Mutating a minibinder against a bacterial DUF3597 protein

The target is a DUF3597 domain-containing protein from bacteria.

Target sequence: MPAAGSAAPASGSVDVGAILDAAVKKSGQALNWKTSIVDLIKALGLDSSLQHRKELAQELGYTGDINDSATMNVWLHKQVIQKLKDSGGKLPAGL

Starting binder sequence: MSEALRRRLLRERERVYERILRRGEELRRKYGEGSEEVVEEFKRLAEEWKERAAREPLDVLSVIAFALIMDLLLVELEEELERRRRERAQ

Computed backbone of the complex, before any changes:
């Protein structure tokens, strides 16, 4: 059986970068999850719409202009990456 | 959290789960005879993680984490099916 359930993620050894690389490869799209929150959300098969990103930003405490989507997206990406690190996810160097 | 965002997050998590089950069935068809036990265990694990997620506070990051875990299970399923295919070819 797949070892993920029996390998207990409590050890904090989940290689998030490898999972996202595999998801992008299966999608067949040139998604850059390392630099783009839209691409990261798309790679996971989640709703990447602007309205959803605005809701995410508000929930996470974004205090900038939600209509400045470029600035909001950079901030969102940083928050998601940081949260994955804080949860024990392994990410490639430079992130 | 607004009720609209809560409903959207629940729908997103369910869509991830449904997608993963569908992909598991695609792999059952691809690998054919001998894959049923492995695919059924994968489905059991996916359901267990969905139940764990339902017991935690709902937020966008928890849905992202759930999607990552589901993708991990799918990667592991395909690797295990491929390993068994290679063993049968010996």
């Amino acid at each position: 059986m797949p070892a993920a359930g029996s390998a207990a993620p409590a050890s904090g050894s989940v290689d998030v970068g490898a999972i996202l690389d595999a998801a992008v490869k299966k999608s067949g799209q040139a998604l850059n999850w390392k630099t783009s929150i839209v691409d990261l959300i798309k790679a996971l098969g989640l709703d990447s719409s602007l309205q959803h990103r605005k809701e995410l930003a508000q929930e996470l405490g974004y205090t900038g202009d939600i209509n400045d989507s470029a600035t909001m997206n950079v901030w969102l990406h940083k928050q998601v990456i940081q949260k994955l690190k804080d949860s024990g996810g392994k990410l490639p160097a430079g992130l | 959290m607004s009720e609209a965002l809560r409903r959207r997050l629940l729908r997103e998590r369910e869509r991830v789960y449904e997608r993963i089950l569908r992909r598991g069935e695609e792999l059952r068809r691809k690998y054919g005879e001998g894959s049923e036990e492995v695919v059924e265990e994968f489905k059991r694990l996916a359901e267990e993680w969905k139940e764990r997620a339902a017991r935690e506070p709902l937020d966008v990051l928890s849905v992202i984490a759930f999607a990552l875990i589901m993708d991990l299970l799918l990667v592991e399923l395909e690797e295990e099916l491929e390993r068994r295919r290679r063993e049968r070819a010996q």

All structures and binding outcomes described here are computed predictions, not measurements.

The E12→V + E41→R variant, set against the starting design, is predicted to be a weaker binder. In the starting binder, E12 on helix 1 lies against target L46 and D47 and hydrogen bonds to the D47 backbone, while E41 on helix 2 has no lasting contact. Valine's side chain cannot make that bond, a plausible cost, but the variant cannot be placed reliably on the target and either mutation could be responsible.

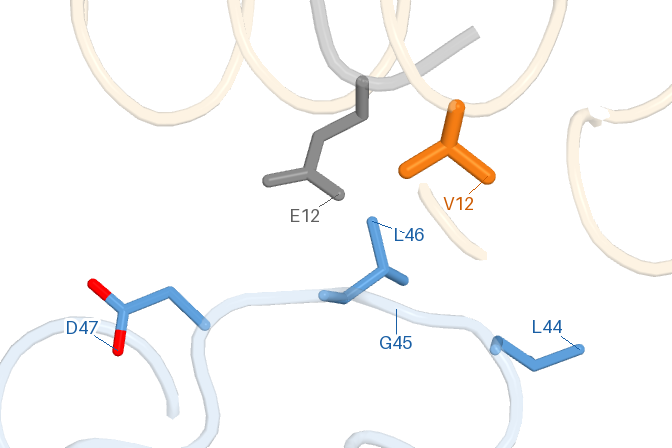
Binder mutation E12→V, with the old side chain in gray, the new one in orange, and target L44, G45, L46 and D47 in blue. In every panel, a dashed line is a polar contact in that particular model; the discussion ignores those that don't recur across predictions.

Per the model, L45→Q + L72→V probably impairs recognition of the target. Binder L72 on helix 3 originally rests on target I19, and binder L45 only grazes target M1. Both mutations remove hydrophobic surface, but with no dependable structure for the new complex, the cause stays open.

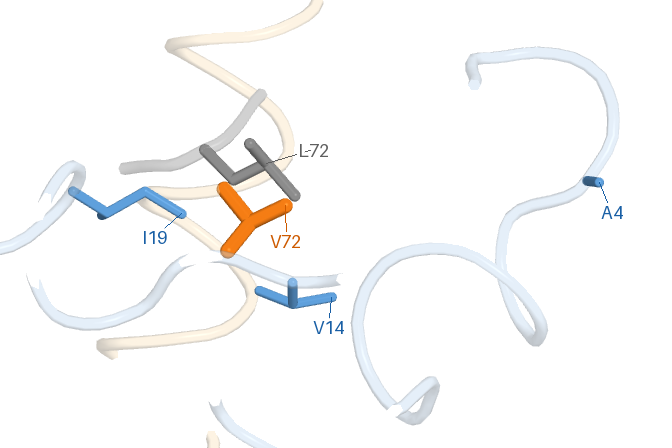
Binder mutation L72→V with target A4, V14 and I19.

The E37→Y + D71→Y pair reduces predicted affinity. Binder E37 has no regular partner on the target, while D71 lightly touches target I19, A23, A43 and L44. Two acids become bulky rings, and the resulting pose is too uncertain to show whether either fits.

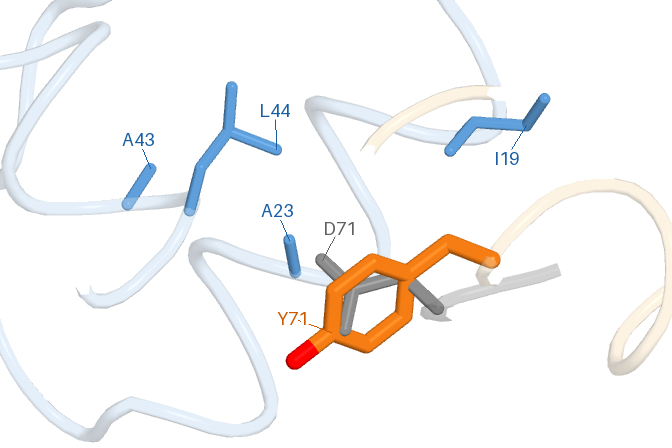
Binder mutation D71→Y with target I19, A23, A43 and L44.

With E12→M + V16→A + E76→D + L77→H in place, predicted binding falls, and the starting design remains the best so far. Of these binder residues, only E12 has substantial target contacts beforehand. Methionine, like valine, cannot replace its hydrogen bond to the target D47 backbone. This suggests that the bond is useful despite the nearby like charge, although four mutations and an unsettled pose make for weak evidence.

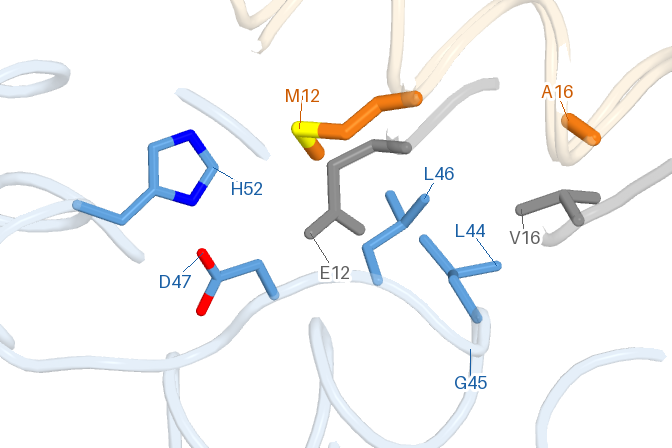
Binder mutations E12→M + V16→A with target L44, G45, L46, D47 and H52.

The L68→F variant is one to keep, with far better predicted binding. Binder L68 on helix 3 sits in a hydrophobic patch formed by target V16, I19, L20, L44 and L84. Phenylalanine retains V16, I19 and L84, leaves L20 and L44, and reaches V14.

The binder also shifts. Its W49 meets target L91, and its D59 and V60 backbone engage target E59, while its L61 and I64 part from target L60 and V80. The gain may therefore come from the way the broad ring reseats the binder as much as from its own packing. This becomes the best design so far.

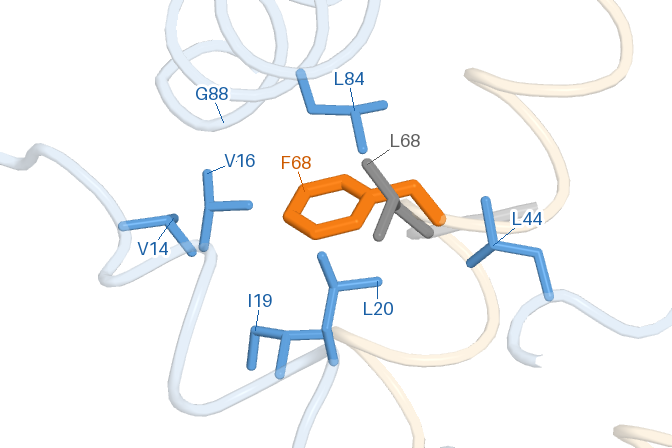
Binder mutation L68→F with target V14, V16, I19, L20, L44 and L84.

The S62→F + D71→F variant, set against the best design so far, is a far weaker binder in the prediction. Binder F71 settles against target A23 and L44, which the aspartate only brushes, and F62 skims target K83 where serine has no consistent contact. The binder moves, however, and its residues 59 to 61 lose their hold on target E59, including the backbone hydrogen bonds. That loss may outweigh the added packing.

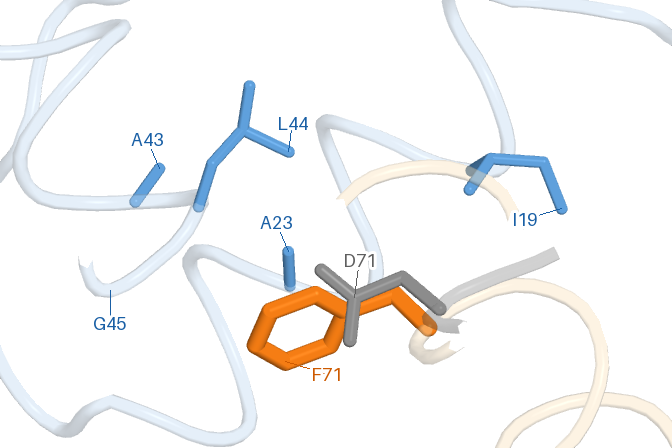
Binder mutation D71→F with target I19, A23, A43, L44 and G45.

According to the model, S62→M alone probably impairs recognition severely. Neither serine nor methionine at this helix 3 position touches the target consistently. Binder R23 comes near the like charge of target K26, but the contacts do not account for so large a loss. One possibility is that the start of helix 3 needs a small or polar residue to hold its shape.

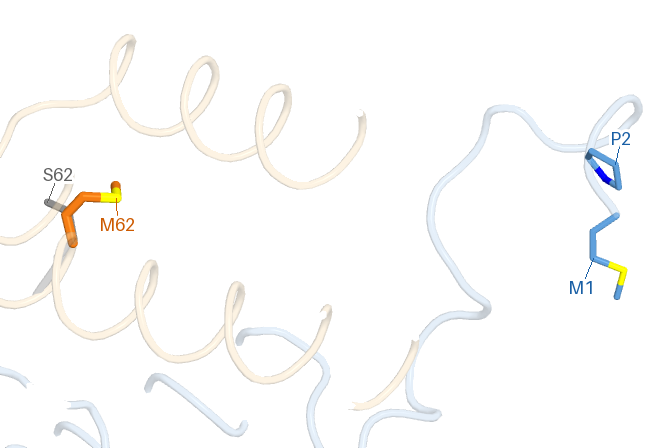
Binder mutation S62→M with target M1 and P2.

The L5→N + E48→M + L61→M + S62→V combination greatly reduces computed affinity. Binder N5 exchanges leucine's packing against target E55 for a hydrogen bond. Binder M61 still meets target K83 but lacks the backbone bond to target E59, and as the pose changes, binder L72 leaves target V14. Binder positions 48 and 62 have no stable contacts before or after. Losing S62 is again a suspect, though its share cannot be separated here.

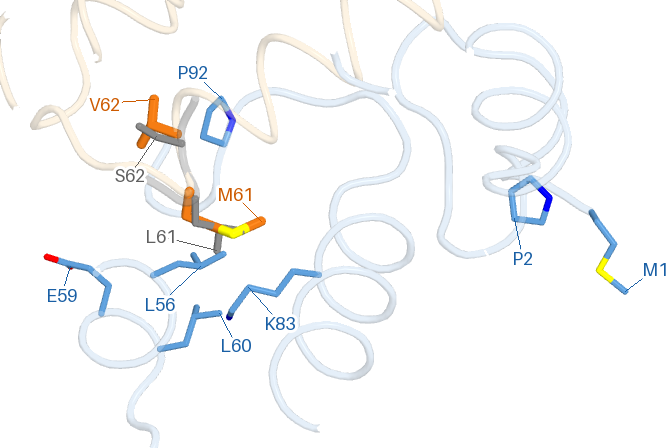
Binder mutations L61→M + S62→V with target residues including L56, E59, L60 and K83.

With L61→A + E76→R in place, predicted binding rises, and both mutations are carried forward. Binder A61 keeps the backbone bond to target E59 and the contact with K83, so neither requires leucine. Further along helix 3, R76 lies against target L95, which glutamate scarcely reaches, and binder I69 gains target S87. Arginine's long aliphatic stem may supply useful packing, but the credit belongs to the pair.

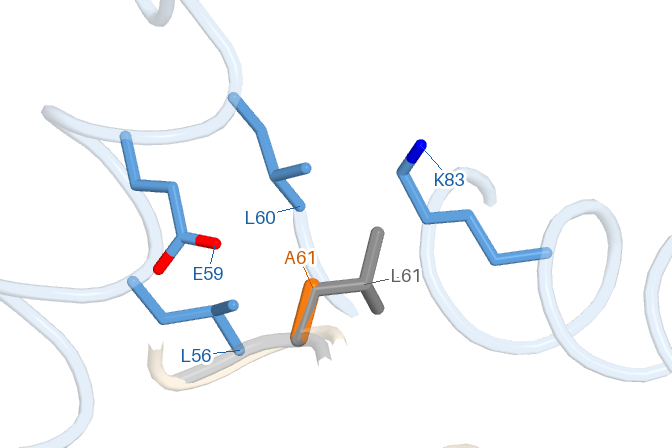
Binder mutation L61→A with target L56, E59, L60 and K83.

The D59→S + A61→L + A65→I + L72→T variant is kept too, as it is modelled to bind better. In the binder loop before helix 3, S59 removes a negative charge from beside target E59. The restored L61 adds contact with target L56, and binder A67 gains target L44. Binder I65, like alanine, only brushes target L84 and S87, while T72 preserves leucine's contacts with target V14, I19 and L91. Less repulsion and fuller packing are reasonable explanations for this new best design so far.

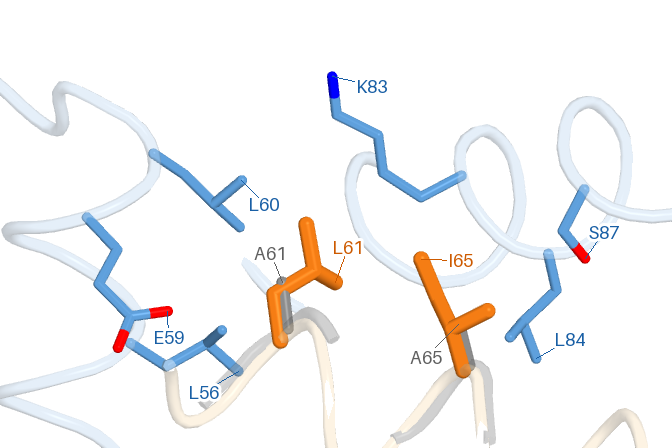
Binder mutations A61→L + A65→I with target L56, E59, L60, K83, L84 and S87.

The I65→V + R76→E variant is predicted to be about equivalent to the best design so far and is not adopted. Binder position 65 stays at the fringe of the interface. Binder E76 keeps target L95 but loses L91; elsewhere, binder L77 gains target L95 and A67 leaves target L44. A positive charge at position 76 thus seems unnecessary in this setting.

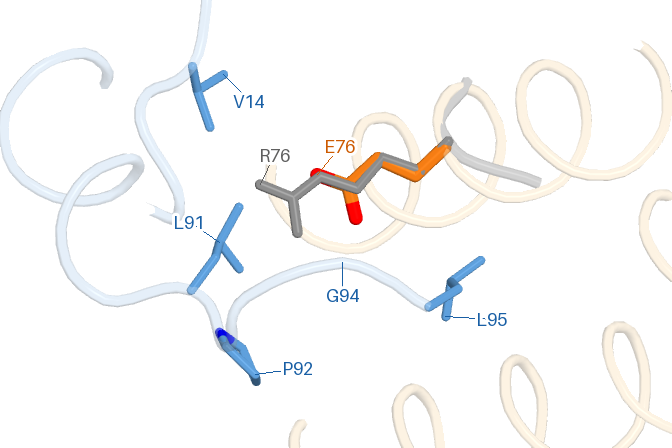
Binder mutation R76→E with target V14, L91, P92, G94 and L95.

Per the model, I69→E probably leaves recognition intact. On binder helix 3, glutamate rests against target L91 as isoleucine does, presumably through its methylene groups. The binder picks up contacts with target G94 and L95, while its W49 loses target K90. With no clear net gain, I69 stays.

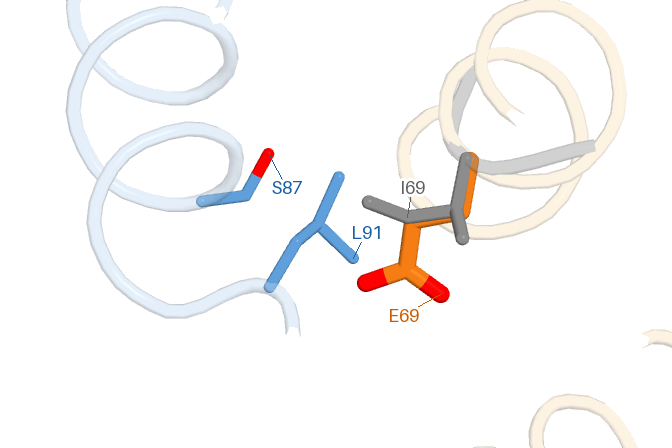
Binder mutation I69→E with target S87 and L91.

The V60→I + F68→L pair is roughly neutral for predicted affinity and is set aside. Binder I60 keeps valine's contacts with target E55, L56 and E59 and adds H52. Binder L68 gives up target V14 but gains L20, L44 and L91. Given the large earlier benefit of phenylalanine, either I60 compensates for its removal or the intervening mutations make the ring less important. The value of a mutation can depend on the sequence around it.

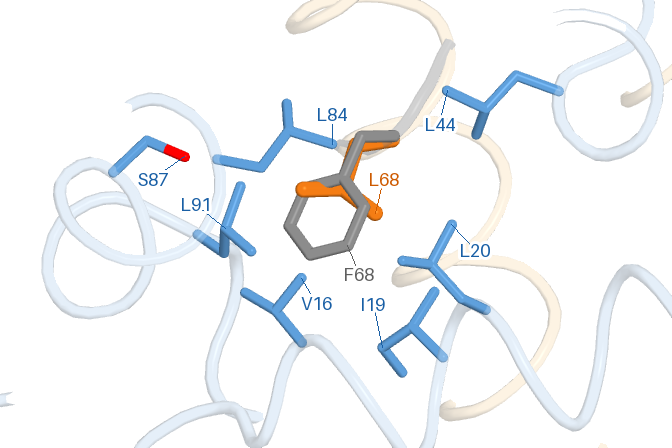
Binder mutation F68→L with target V16, I19, L20, L44, L84, S87 and L91.

With R19→Y + S59→Q + I65→V + A67→I in place, modelled binding falls sharply. Beforehand, binder R19 on helix 1 hydrogen bonds to the target L44 backbone, binder A67 fits against target L44 and L46, and the other two positions make only glancing contact. Losing the bond and crowding the alanine's site could both matter, but no trustworthy pose is available to check.

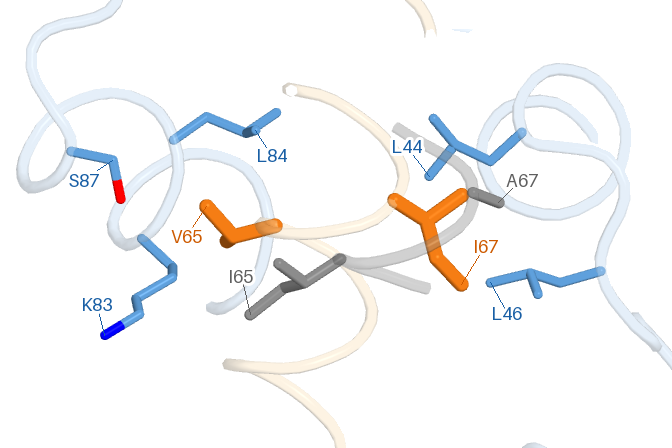
Binder mutations I65→V + A67→I with target L44, L46, K83, L84 and S87.

The V60→T + F68→N variant is one to drop, with far worse predicted binding. Binder N68 retains only target L84, abandoning V14, V16 and I19. Binder T60 keeps target L56 and the backbone bond to E59 but no longer packs against E55 or E59. New polar contacts from the binder's R8 and S59 do not make up the difference. The likeliest cost is a small polar amide facing a hydrophobic patch, although threonine may contribute.

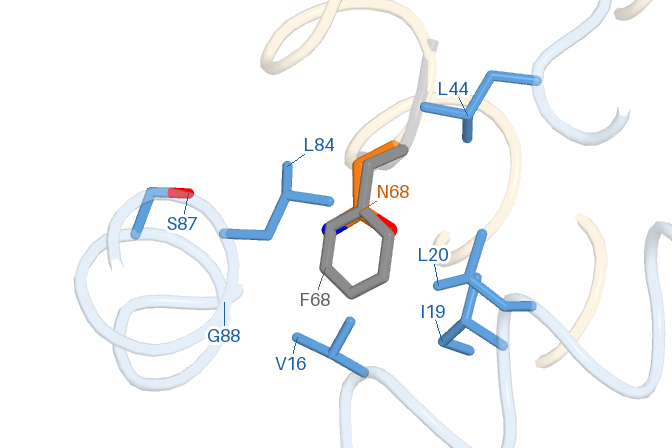
Binder mutation F68→N with target V16, I19, L20, L44 and L84.

The A67→I variant, compared with the best design so far, is expected to be a weaker binder. Isoleucine touches target L44 and L46 just as alanine does, but its neighbors suffer. Binder R19 loses its bond to the target L44 backbone, and binder E12 and I64 lose packing against target D47 and I41, respectively. The larger, branched side chain probably props the two surfaces apart.

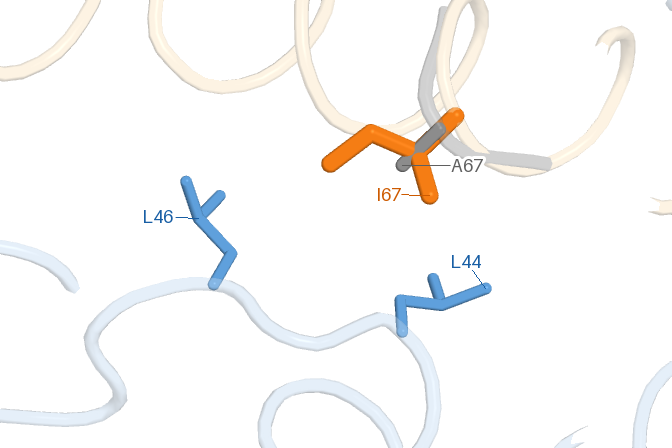
Binder mutation A67→I with target L44 and L46.

In the model, W49→V + D71→M probably leaves recognition much as it is, and neither mutation is retained. On binder helix 2, V49 keeps target P92 but loses tryptophan's contacts with K90 and L91. Binder M71 lies along target I19, A23 and K26, engaging more fully than aspartate. A gain at one site may offset a loss at the other.

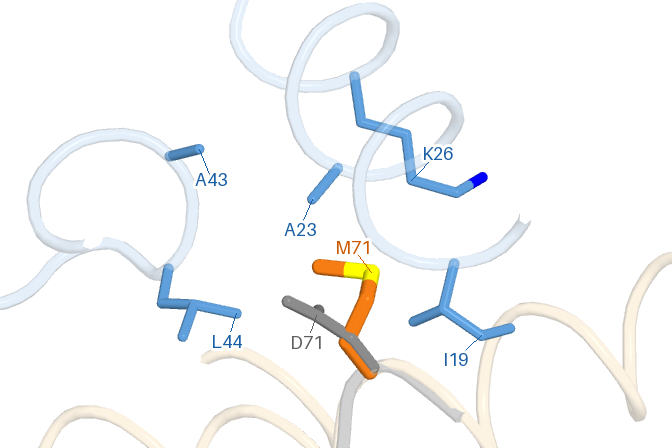
Binder mutation D71→M with target I19, A23, K26, A43 and L44.

The R23→Y + S59→V pair is about neutral with respect to computed affinity, so the best design so far stands. Binder Y23 on helix 1 meets target K26 as arginine does, without the like charge, and V59 forms a backbone hydrogen bond to target E59, which serine hardly touches. The start of helix 1 gains packing, but binder R19 loses its bond to target L44 and binder E78 its salt bridge to target K26. These changes appear to cancel.

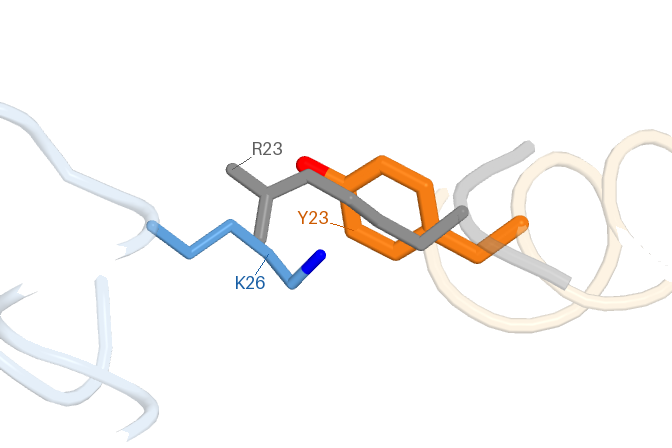
Binder mutation R23→Y with target K26.

The best design overall carries D59→S + A65→I + L68→F + L72→T + E76→R. It is predicted to bind far better than the starting design, and its interface is modelled with confidence.

Final binder sequence: MSEALRRRLLRERERVYERILRRGEELRRKYGEGSEEVVEEFKRLAEEWKERAAREPLSVLSVIIFAFIMDTLLVRLEEELERRRRERAQ

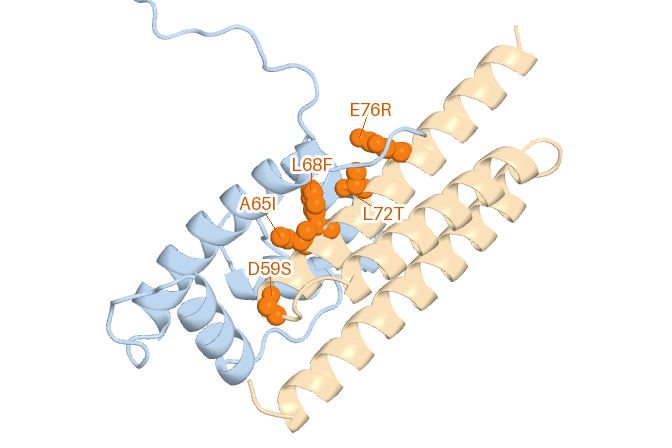
The final complex, with the target in pale blue, the binder in pale orange, and side chains that differ from the start as orange spheres.

The predictions favor a binder that lays a mostly hydrophobic face of helix 3 across this target. Binder position 68 calls for a large nonpolar side chain against target V16, I19 and L84: phenylalanine has the strongest support, while leucine serves in a later variant alongside I60. Around it, binder V60, L61, V63 and I64 cover target I41, L46, L56 and K83, and a small alanine suits position 67. Binder W49, I69 and R76 meet the target's C-terminal stretch around L91, where the choice of side chain seems more forgiving.

The favored designs also keep hydrogen bonds around this core, from binder E12 and R19 to the backbones of target D47 and L44, and from the binder backbone at positions 60 and 61 to target E59. An uncharged residue appears preferable at binder position 59. The changes to avoid, according to the predictions, are a small polar residue at 68, added bulk at 67, a nonpolar replacement for E12 (on weaker evidence), and a larger hydrophobic residue in place of S62, even though that serine makes no lasting contact with the target.